Side-chain swaps in a nanobody against a DUF6970 protein

An arginine on a target loop, with an aspartate right beside it, is the landmark of this site. Nearby lie a glycine-rich loop and a patch of aromatic side chains. The target is a DUF6970 domain-containing protein from Hymenobacteraceae, possibly just one domain of it, and the binder is a 119-residue nanobody. Nothing here is measured: the structures are computed, and each change in binding is a model's judgment of the variant's interface.

Target sequence: MKKEILTLLFAISFLTGCEDLDIAPGVPNCLEDKIKTLKKMSPCDTGNSVREFSFQDETVYVLSPGNCLRDGSAEVIDSDCNTLGKLGGLAGNDEINGVVFHTNATFVRTVWED

Starting binder: QVKLQESGGGLVQPGGSLRLSCASSVPVSSIDRMGWYRQAPGKQRELVAGISGSGRTLYADSVKGRFTISRDDAKNTVFLQMNSLTTEDTAVYYCNAGLFTGEFFVHYWGQGTQVTVSS

Predicted complex (target, then binder):
Amino acid sequence: MKKEILTLLFAISFLTGCEDLDIAPGVPNCLEDKIKTLKKMSPCDTGNSVREFSFQDETVYVLSPGNCLRDGSAEVIDSDCNTLGKLGGLAGNDEINGVVFHTNATFVRTVWED
Amino acid sequence: QVKLQESGGGLVQPGGSLRLSCASSVPVSSIDRMGWYRQAPGKQRELVAGISGSGRTLYADSVKGRFTISRDDAKNTVFLQMNSLTTEDTAVYYCNAGLFTGEFFVHYWGQGTQVTVSS
Repeated sequence: MKKEILTLLFAISFLTGCEDLDIAPGVPNCLEDKIKTLKKMSPCDTGNSVREFSFQDETVYVLSPGNCLRDGSAEVIDSDCNTLGKLGGLAGNDEINGVVFHTNATFVRTVWED
Repeated sequence: QVKLQESGGGLVQPGGSLRLSCASSVPVSSIDRMGWYRQAPGKQRELVAGISGSGRTLYADSVKGRFTISRDDAKNTVFLQMNSLTTEDTAVYYCNAGLFTGEFFVHYWGQGTQVTVSS
């Protein structure tokens, strides 16, 4: 009885804590504001993400809105959170810095997703 | 893999119309963006029209008001209605599917269909 009550209370606390941004360690401080903007502008409640890549010997991040409407574009930023360009959209862009991103970038990790 | 097959090209007089079709091997509703491109001899391939999964459209200035892109999800097909054609519209027309595979935006191309506008 006492252990089960403590377990239930502990589980409730975990659930409320899981609603906060769960950003991987070792990322630029400016990324949190980028994630907040992504969530605000995305039409999708879930499926939004930020993934880290190595691109042209630099660390970059791809901010992807969820795909619930299949109408999104993904922003690519450097480690100072400066925009390098966008992927997708109506124009169908697949290049960053004049080269095709998917053949010139190496996935590192997912740093955040909801 | 997305496989695309264009049809509907041919020879037409100036002022005429053609309707291009692009059949997709996967549901068009699963594709983030469909597009039509064209390449005239000696020129770079250029975007003509695009349509997103939500139905938003984009047109090149040179075709706006004359061309209409549309999609039929039940038929897994995208169309390009081309009206008021001029000789400058002569090109090979390519269907394109763009989608995010994970976070990479990837293009798949059809083999193309020739459109020739000649008096």

Residues are numbered sequentially along each chain, not by an antibody scheme. At the start, the binder's CDR1 and CDR2 loops gather around the landmark pair, target R70 and D71. CDR3 lies along the glycine-rich stretch from target L87 to D94 and reaches the aromatic patch of target F53, F101, H102 and F107. Every swap is made in the binder, and every variant is built on the incumbent, the best design so far.

1. S54W replaces a CDR2 serine that sits against target D71, hydrogen bonds to it and shares a backbone hydrogen bond with target L69. Relative to the incumbent, the swap is predicted to make a poorer binder. The tryptophan lies against target L69 and R70 and bonds to the backbone of C68 and L69, but binder S52 loses its bond to D71 and binder G53 its bond to R70. The large ring seems to gain its contacts at its neighbors' expense.

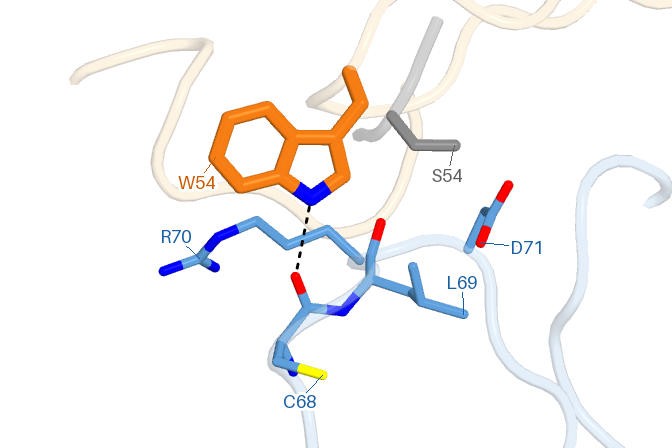
S54W is shown with the old side chain in gray, the new one in orange, and target C68, L69, R70 and D71 in blue. Each close-up shows one of several predicted models, with close polar atoms joined by dashes; the description keeps to bonds found in a majority of the models.

2. G53I adds a branched side chain to a CDR2 glycine whose backbone hydrogen bonds to that of target R70. By the model's estimate, this probably impairs binding. The isoleucine touches R70, but the backbone bond disappears, and binder S54 loses its backbone bond to target L69 and its snug fit against D71. The side chain may hold the two loops slightly apart.

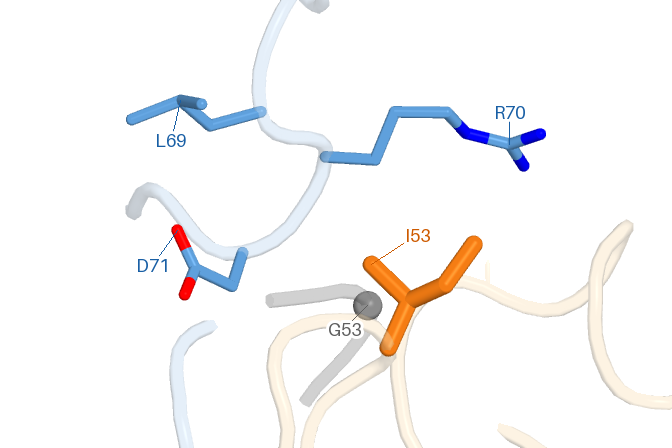
G53I is shown with target L69, R70 and D71.

3. S30Q lengthens a CDR1 residue that hydrogen bonds to target R70 through its own backbone. The S30Q form is expected to grip the target about as tightly as the incumbent, and is not kept. Glutamine makes the same bond and adds nothing. A contact made by the main chain can be indifferent to the side chain.

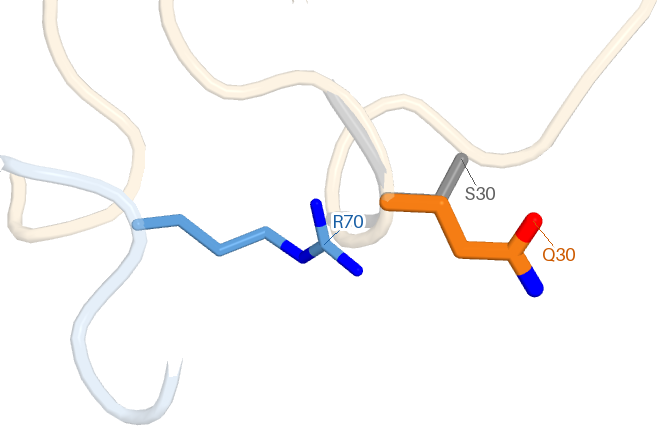
S30Q is shown with target R70.

4. E103Y changes a CDR3 glutamate that rests against target R51, F53 and F107, all on strands. Relative to the incumbent, the variant is predicted to be a better binder, and it takes over. The tyrosine contacts R51 and F107. The glutamate had no salt bridge with R51 to lose, and a ring plausibly suits a surface of arginine and phenylalanine better than a carboxylate does.

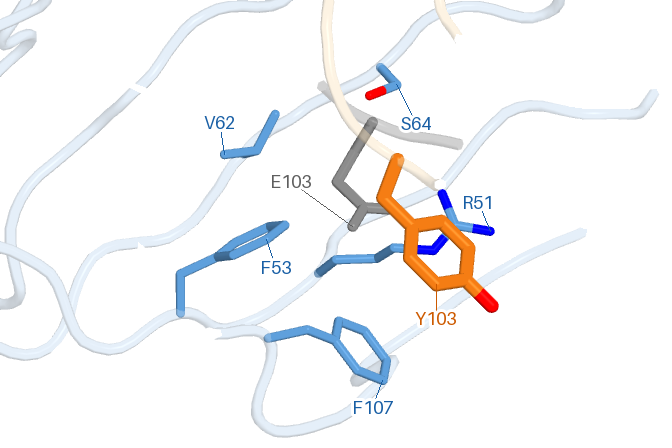
E103Y is shown with target R51, F53, V62, S64 and F107.

5. V106I adds one carbon to a CDR3 valine that leans on target H102. In the prediction, this small swap greatly impairs binding. The isoleucine still touches H102, and the backbone of binder G102 gains a bond to target S64, but binder F100 leaves target G88 and binder Y103 leaves target F107. CDR3 appears to shift in this setting, though the contacts hardly explain so large a drop.

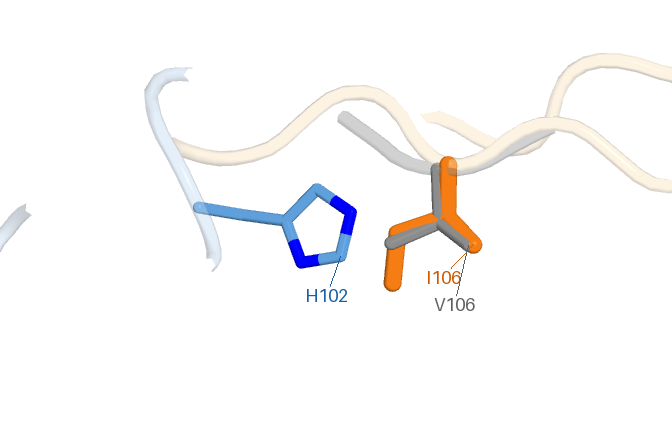
V106I is shown with target H102.

6. D32R reverses the charge of a CDR1 aspartate that forms a salt bridge with target R70. The D32R form is modelled as gripping the target less tightly. The arginine hydrogen bonds to target N67 and the backbone of P65 and G72, while binder R56, L58 and F100 each lose contact with part of the glycine-rich loop. The new bonds probably cannot repay the loss of a salt bridge and the placing of a positive charge near R70.

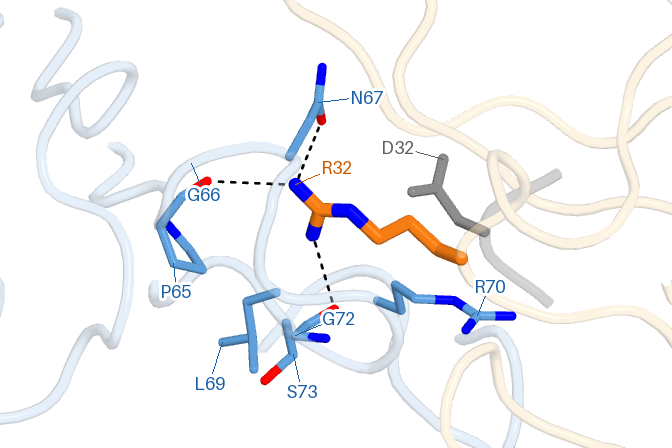
D32R is shown with target P65, N67, R70 and G72.

7. D32S, R33K and G53P come together. In CDR1, D32 pairs with target R70, and R33 bonds to the backbone of target L90 and A91 while touching G92; in CDR2, G53 makes its backbone bond to R70. Against the incumbent, the trio makes a poorer predicted binder. The serine bonds to the backbone of R70, the lysine only touches L90, and the proline rests on R70 and D71. Each position gives up its original polar interaction, so any of them could be responsible.

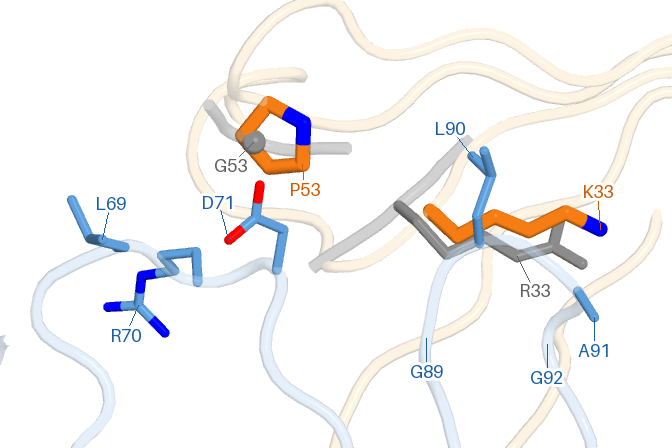
R33K and G53P are shown with target R70, D71, L90, A91 and G92.

8. G53E, R56H and F105T alter the glycine bonded to target R70, a CDR2 arginine that forms a salt bridge with target D71 and touches L90, and a CDR3 phenylalanine lying over target G88 and G92. Together they are predicted to impair binding severely. The model cannot place this binder on the target with any confidence, so there are no new contacts to interpret and no single swap to blame.

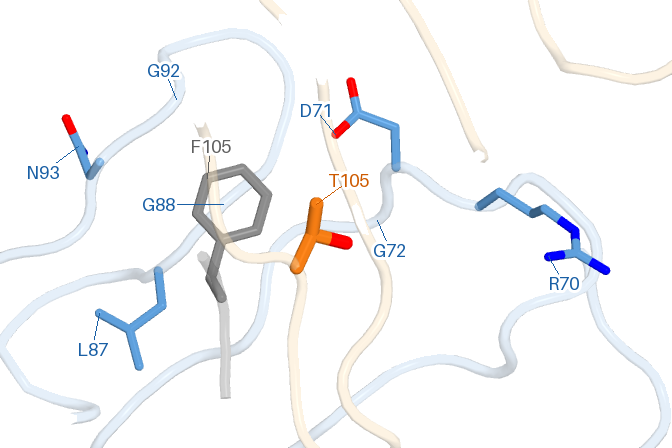
F105T is shown with target residues including L87, G88, G92 and N93.

9. F100E, Y103M and V106P all fall in CDR3, where F100 contacts target A74, L87 and G88, Y103 contacts target R51 and F107, and V106 contacts target H102. This form is expected to grip the target far less tightly. The methionine keeps the tyrosine's partners, but the glutamate turns to target N67 and the proline has no lasting contact. CDR1 gains contacts with R70, while binder R33, G53 and S54 lose hydrogen bonds. Lost hydrophobic cover and a reshaped loop are both plausible causes.

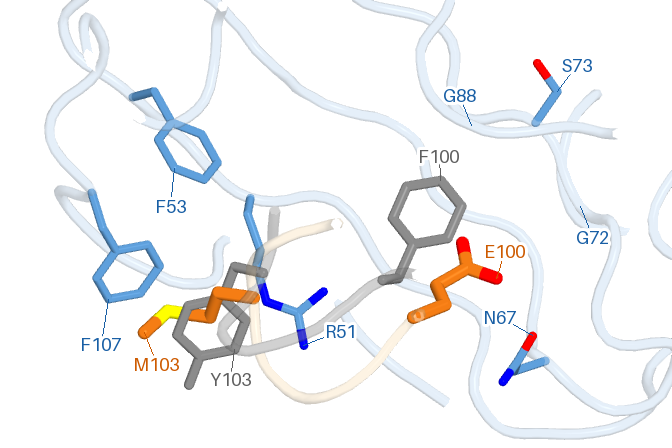
Y103M and F100E are shown with target R51, F53, N67, G88 and F107.

10. I31Q, G50R and F104Q change a CDR1 residue that grazes target R70, a CDR2 residue that grazes target L90, and a CDR3 ring nestled against target F53, F101 and H102. Relative to the incumbent, the result is predicted to be a much poorer binder. No reliable bound arrangement emerges. F104 has the most obvious contacts to lose, but an arginine in place of a glycine could also be disruptive.

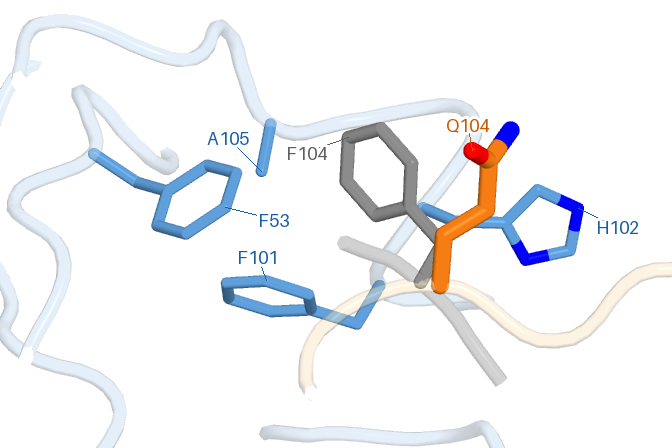
F104Q is shown with target F53, F101, H102 and A105.

11. S54T, R56M and Y103F replace the serine hydrogen bonded to target D71, the arginine paired with D71 and touching L90, and the tyrosine against target R51 and F107. By the computation, they probably make no difference to binding, and the incumbent stays. The threonine keeps the D71 bond and adds target L69, while the methionine retains only L90. The phenylalanine adds target F53, and binder F100 reaches target S73. The salt bridge and the tyrosine hydroxyl look dispensable here, although gains may be masking losses.

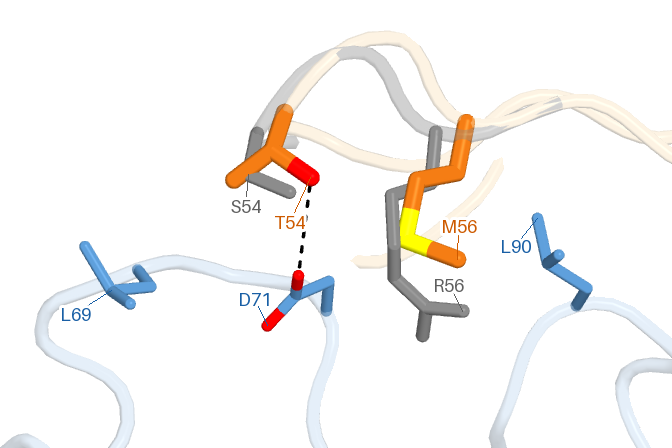
S54T and R56M are shown with target L69, D71 and L90.

12. G53Q, R56Y and F105T revisit the glycine at target R70, the arginine at target D71 and L90, and the ring over target G88 and G92. This form is predicted to grip the target far less tightly. As in variant 8, the model finds no convincing way to seat the binder. F105T is common to both, which makes it a suspect, but both also change positions 53 and 56.

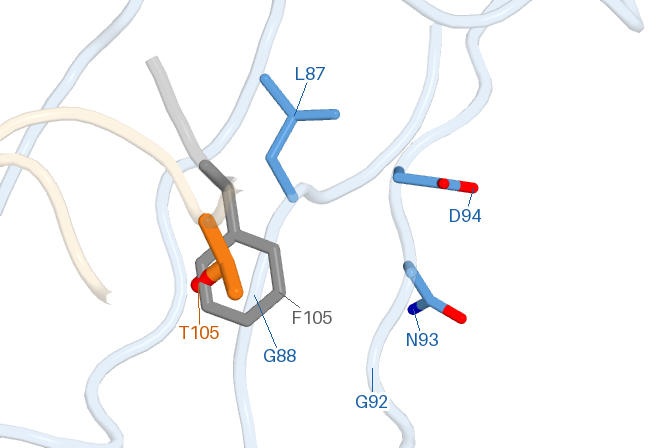
F105T is shown with target L87, G88, G92, N93 and D94.

13. S54N puts an amide in place of the CDR2 hydroxyl that touches and hydrogen bonds to target D71. Compared with the incumbent, it makes a poorer binder in the model. The asparagine keeps both interactions, so the contacts do not explain the decline. Alongside the tryptophan and threonine variants, it hints that a compact hydroxyl side chain fits best.

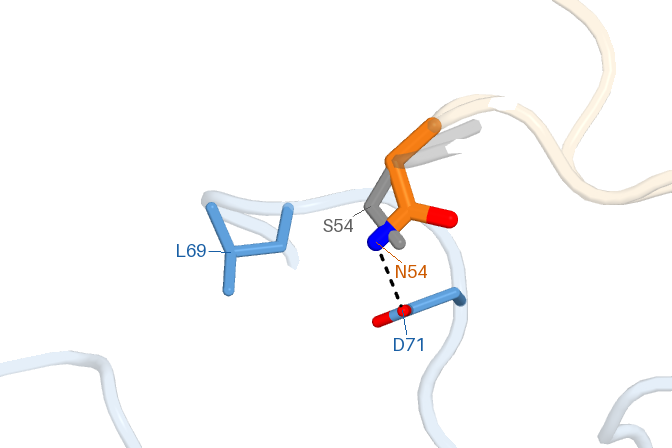
S54N is shown with target L69 and D71.

14. S54's counterpart in this variant is a CDR3 position: F104S removes the ring that meets target F53, F101 and H102. The swap is predicted to impair binding heavily. Serine reaches only H102, and binder F100 loses target G88, although binder S29 gains a backbone bond to target R70 and binder S54 touches target L69. A small polar side chain presumably leaves the aromatic patch uncovered.

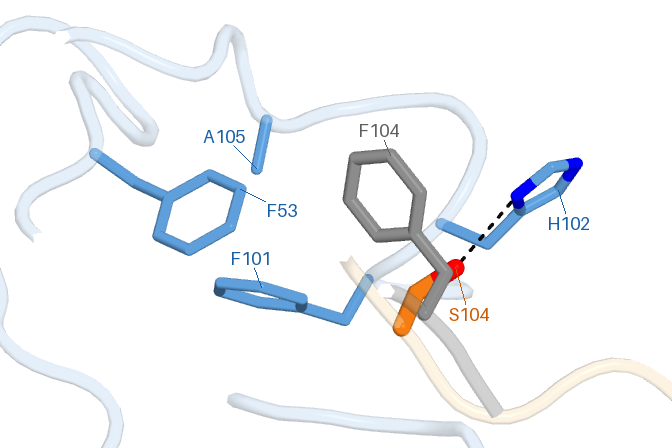
F104S is shown with target F53, F101, H102 and A105.

15. S52K replaces another CDR2 serine that sits against target D71 and hydrogen bonds to it. The S52K form is computed to grip the target less tightly. The lysine stretches past D71 to touch target G89 and L90 and bond to the backbone of G72, without forming a salt bridge. It may simply be too long for this space, as opposite charges help only when geometry lets them meet.

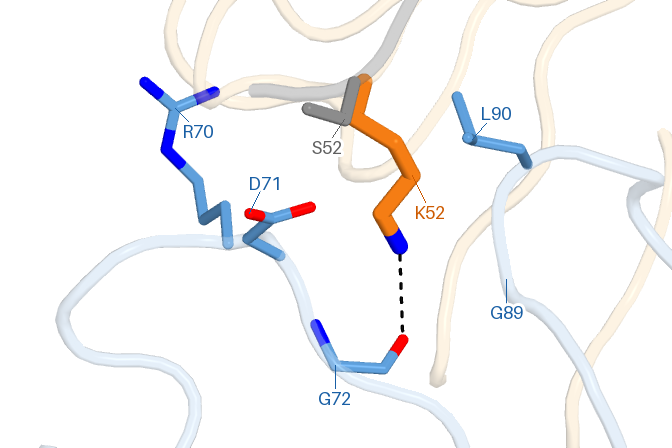
S52K is shown with target D71, G72, G89 and L90.

16. G98F places a ring on a CDR3 glycine that has no consistent contact with the target. Relative to the incumbent, it is predicted to make a better binder, and it is carried forward. The phenylalanine lies against target G88, G92 and N93, and binder F105 gains target L87. CDR2 adjusts: G53 loses its bond to R70, S54 trades its bond to D71 for one to the L69 backbone, and R56 leaves L90. Glycines leave the target's backbone exposed, and covering it with a flat ring likely outweighs those losses.

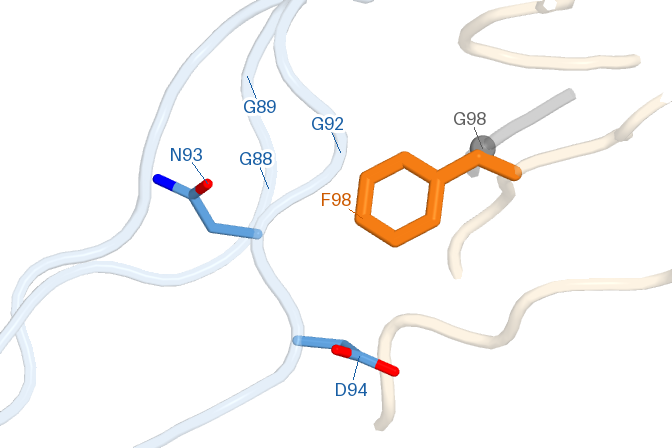
G98F is shown with target G88, G89, G92, N93 and D94.

17. I51G, F105W and V106I change a CDR2 isoleucine at the fringe of target L90, the CDR3 ring against target L87 and G88, and the valine against target H102. The model suggests that they probably improve binding, and all three enter the incumbent. Each new residue keeps its predecessor's partners, so the contacts do not reveal the source of the gain. Tryptophan may cover L87 and G88 more fully, but that swap is not tested alone. V106I, so costly in variant 5, is evidently acceptable among these neighbors.

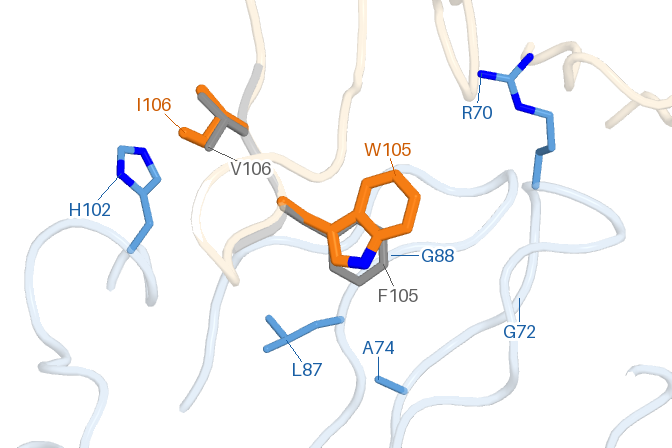
F105W and V106I are shown with target residues including L87, G88 and H102.

18. S52A, G53E and F104Y alter the serine bonded to target D71, a glycine that now only skims target R70, and the ring against target F53, F101, H102 and A105. This form is expected to grip the target just as tightly, and is not adopted. The alanine touches D71 without bonding, and the glutamate rests on R70. The tyrosine keeps the ring's contacts and bonds to the backbone of target A105 and F107, while binder W105 gains target V62. Binder S29, D32 and S54 lose hydrogen bonds, so gains and losses may cancel.

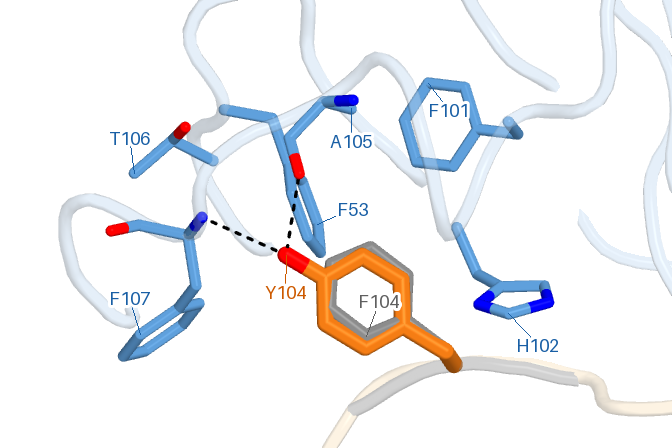
F104Y is shown with target F53, F101, H102, A105 and F107.

19. F104M substitutes a flexible hydrophobic chain for the ring against target F53, F101, H102 and A105. Relative to the incumbent, the swap is predicted to make a far poorer binder. Methionine holds F53 and H102 but misses F101 and A105. Hydrophobicity alone seems insufficient, and the patch probably calls for the breadth of an aromatic ring.

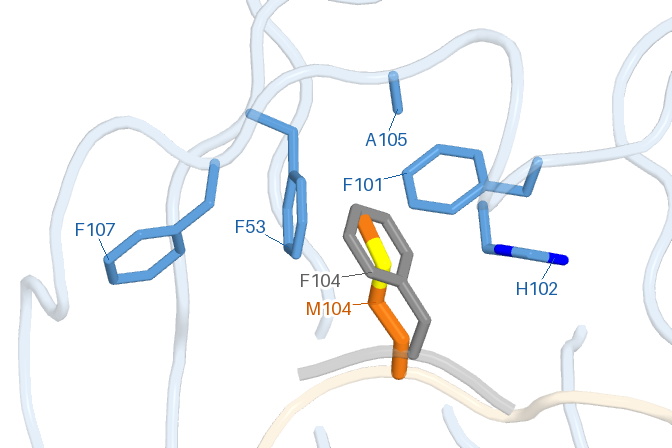
F104M is shown with target F53, F101, H102, A105 and F107.

The best design overall is variant 17, which carries I51G, G98F, E103Y, F105W and V106I. Its modelled interface is confident, and it is predicted to bind far better than the starting nanobody.

Final binder: QVKLQESGGGLVQPGGSLRLSCASSVPVSSIDRMGWYRQAPGKQRELVAGGSGSGRTLYADSVKGRFTISRDDAKNTVFLQMNSLTTEDTAVYYCNAFLFTGYFWIHYWGQGTQVTVSS

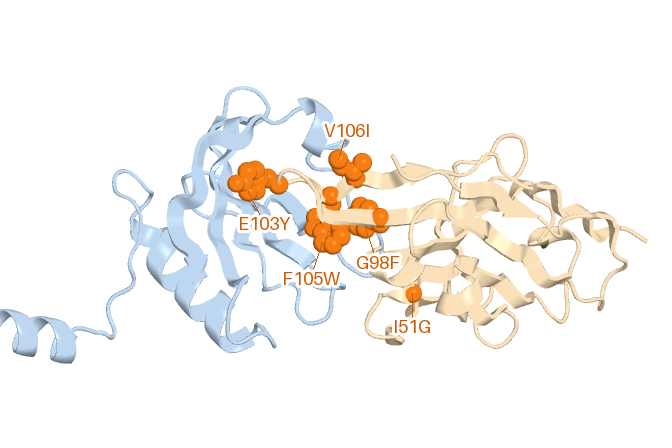
The final complex is shown with the target in pale blue, the binder in pale orange, and the side chains that differ from the start as orange spheres.

Against this target, the predictions favor a CDR3 rich in aromatic rings. Binder position 104 is the clearest case: phenylalanine, or tyrosine in the one combination tried, covers target F53, F101 and H102, whereas serine and methionine cost a great deal. Position 103 prefers a ring to glutamate against target R51 and F107. A phenylalanine at 98 suits the exposed backbone at target G88 and G92, and a large ring at 105 covers target L87 and G88. The choice between valine and isoleucine at 106 depends on the surrounding sequence.

Around target R70 and D71, the predictions favor restraint. They support keeping binder D32 opposite R70, small side chains at 52 and 54, and glycine as the safe choice at 53, though glutamate passes in one combination. Binder R33 bonds to the backbone of target L90 and A91 in the final design, but its worth is never tested alone. The swaps to avoid are those that put a positive charge at 32, crowd the CDR2 turn or strip rings from CDR3.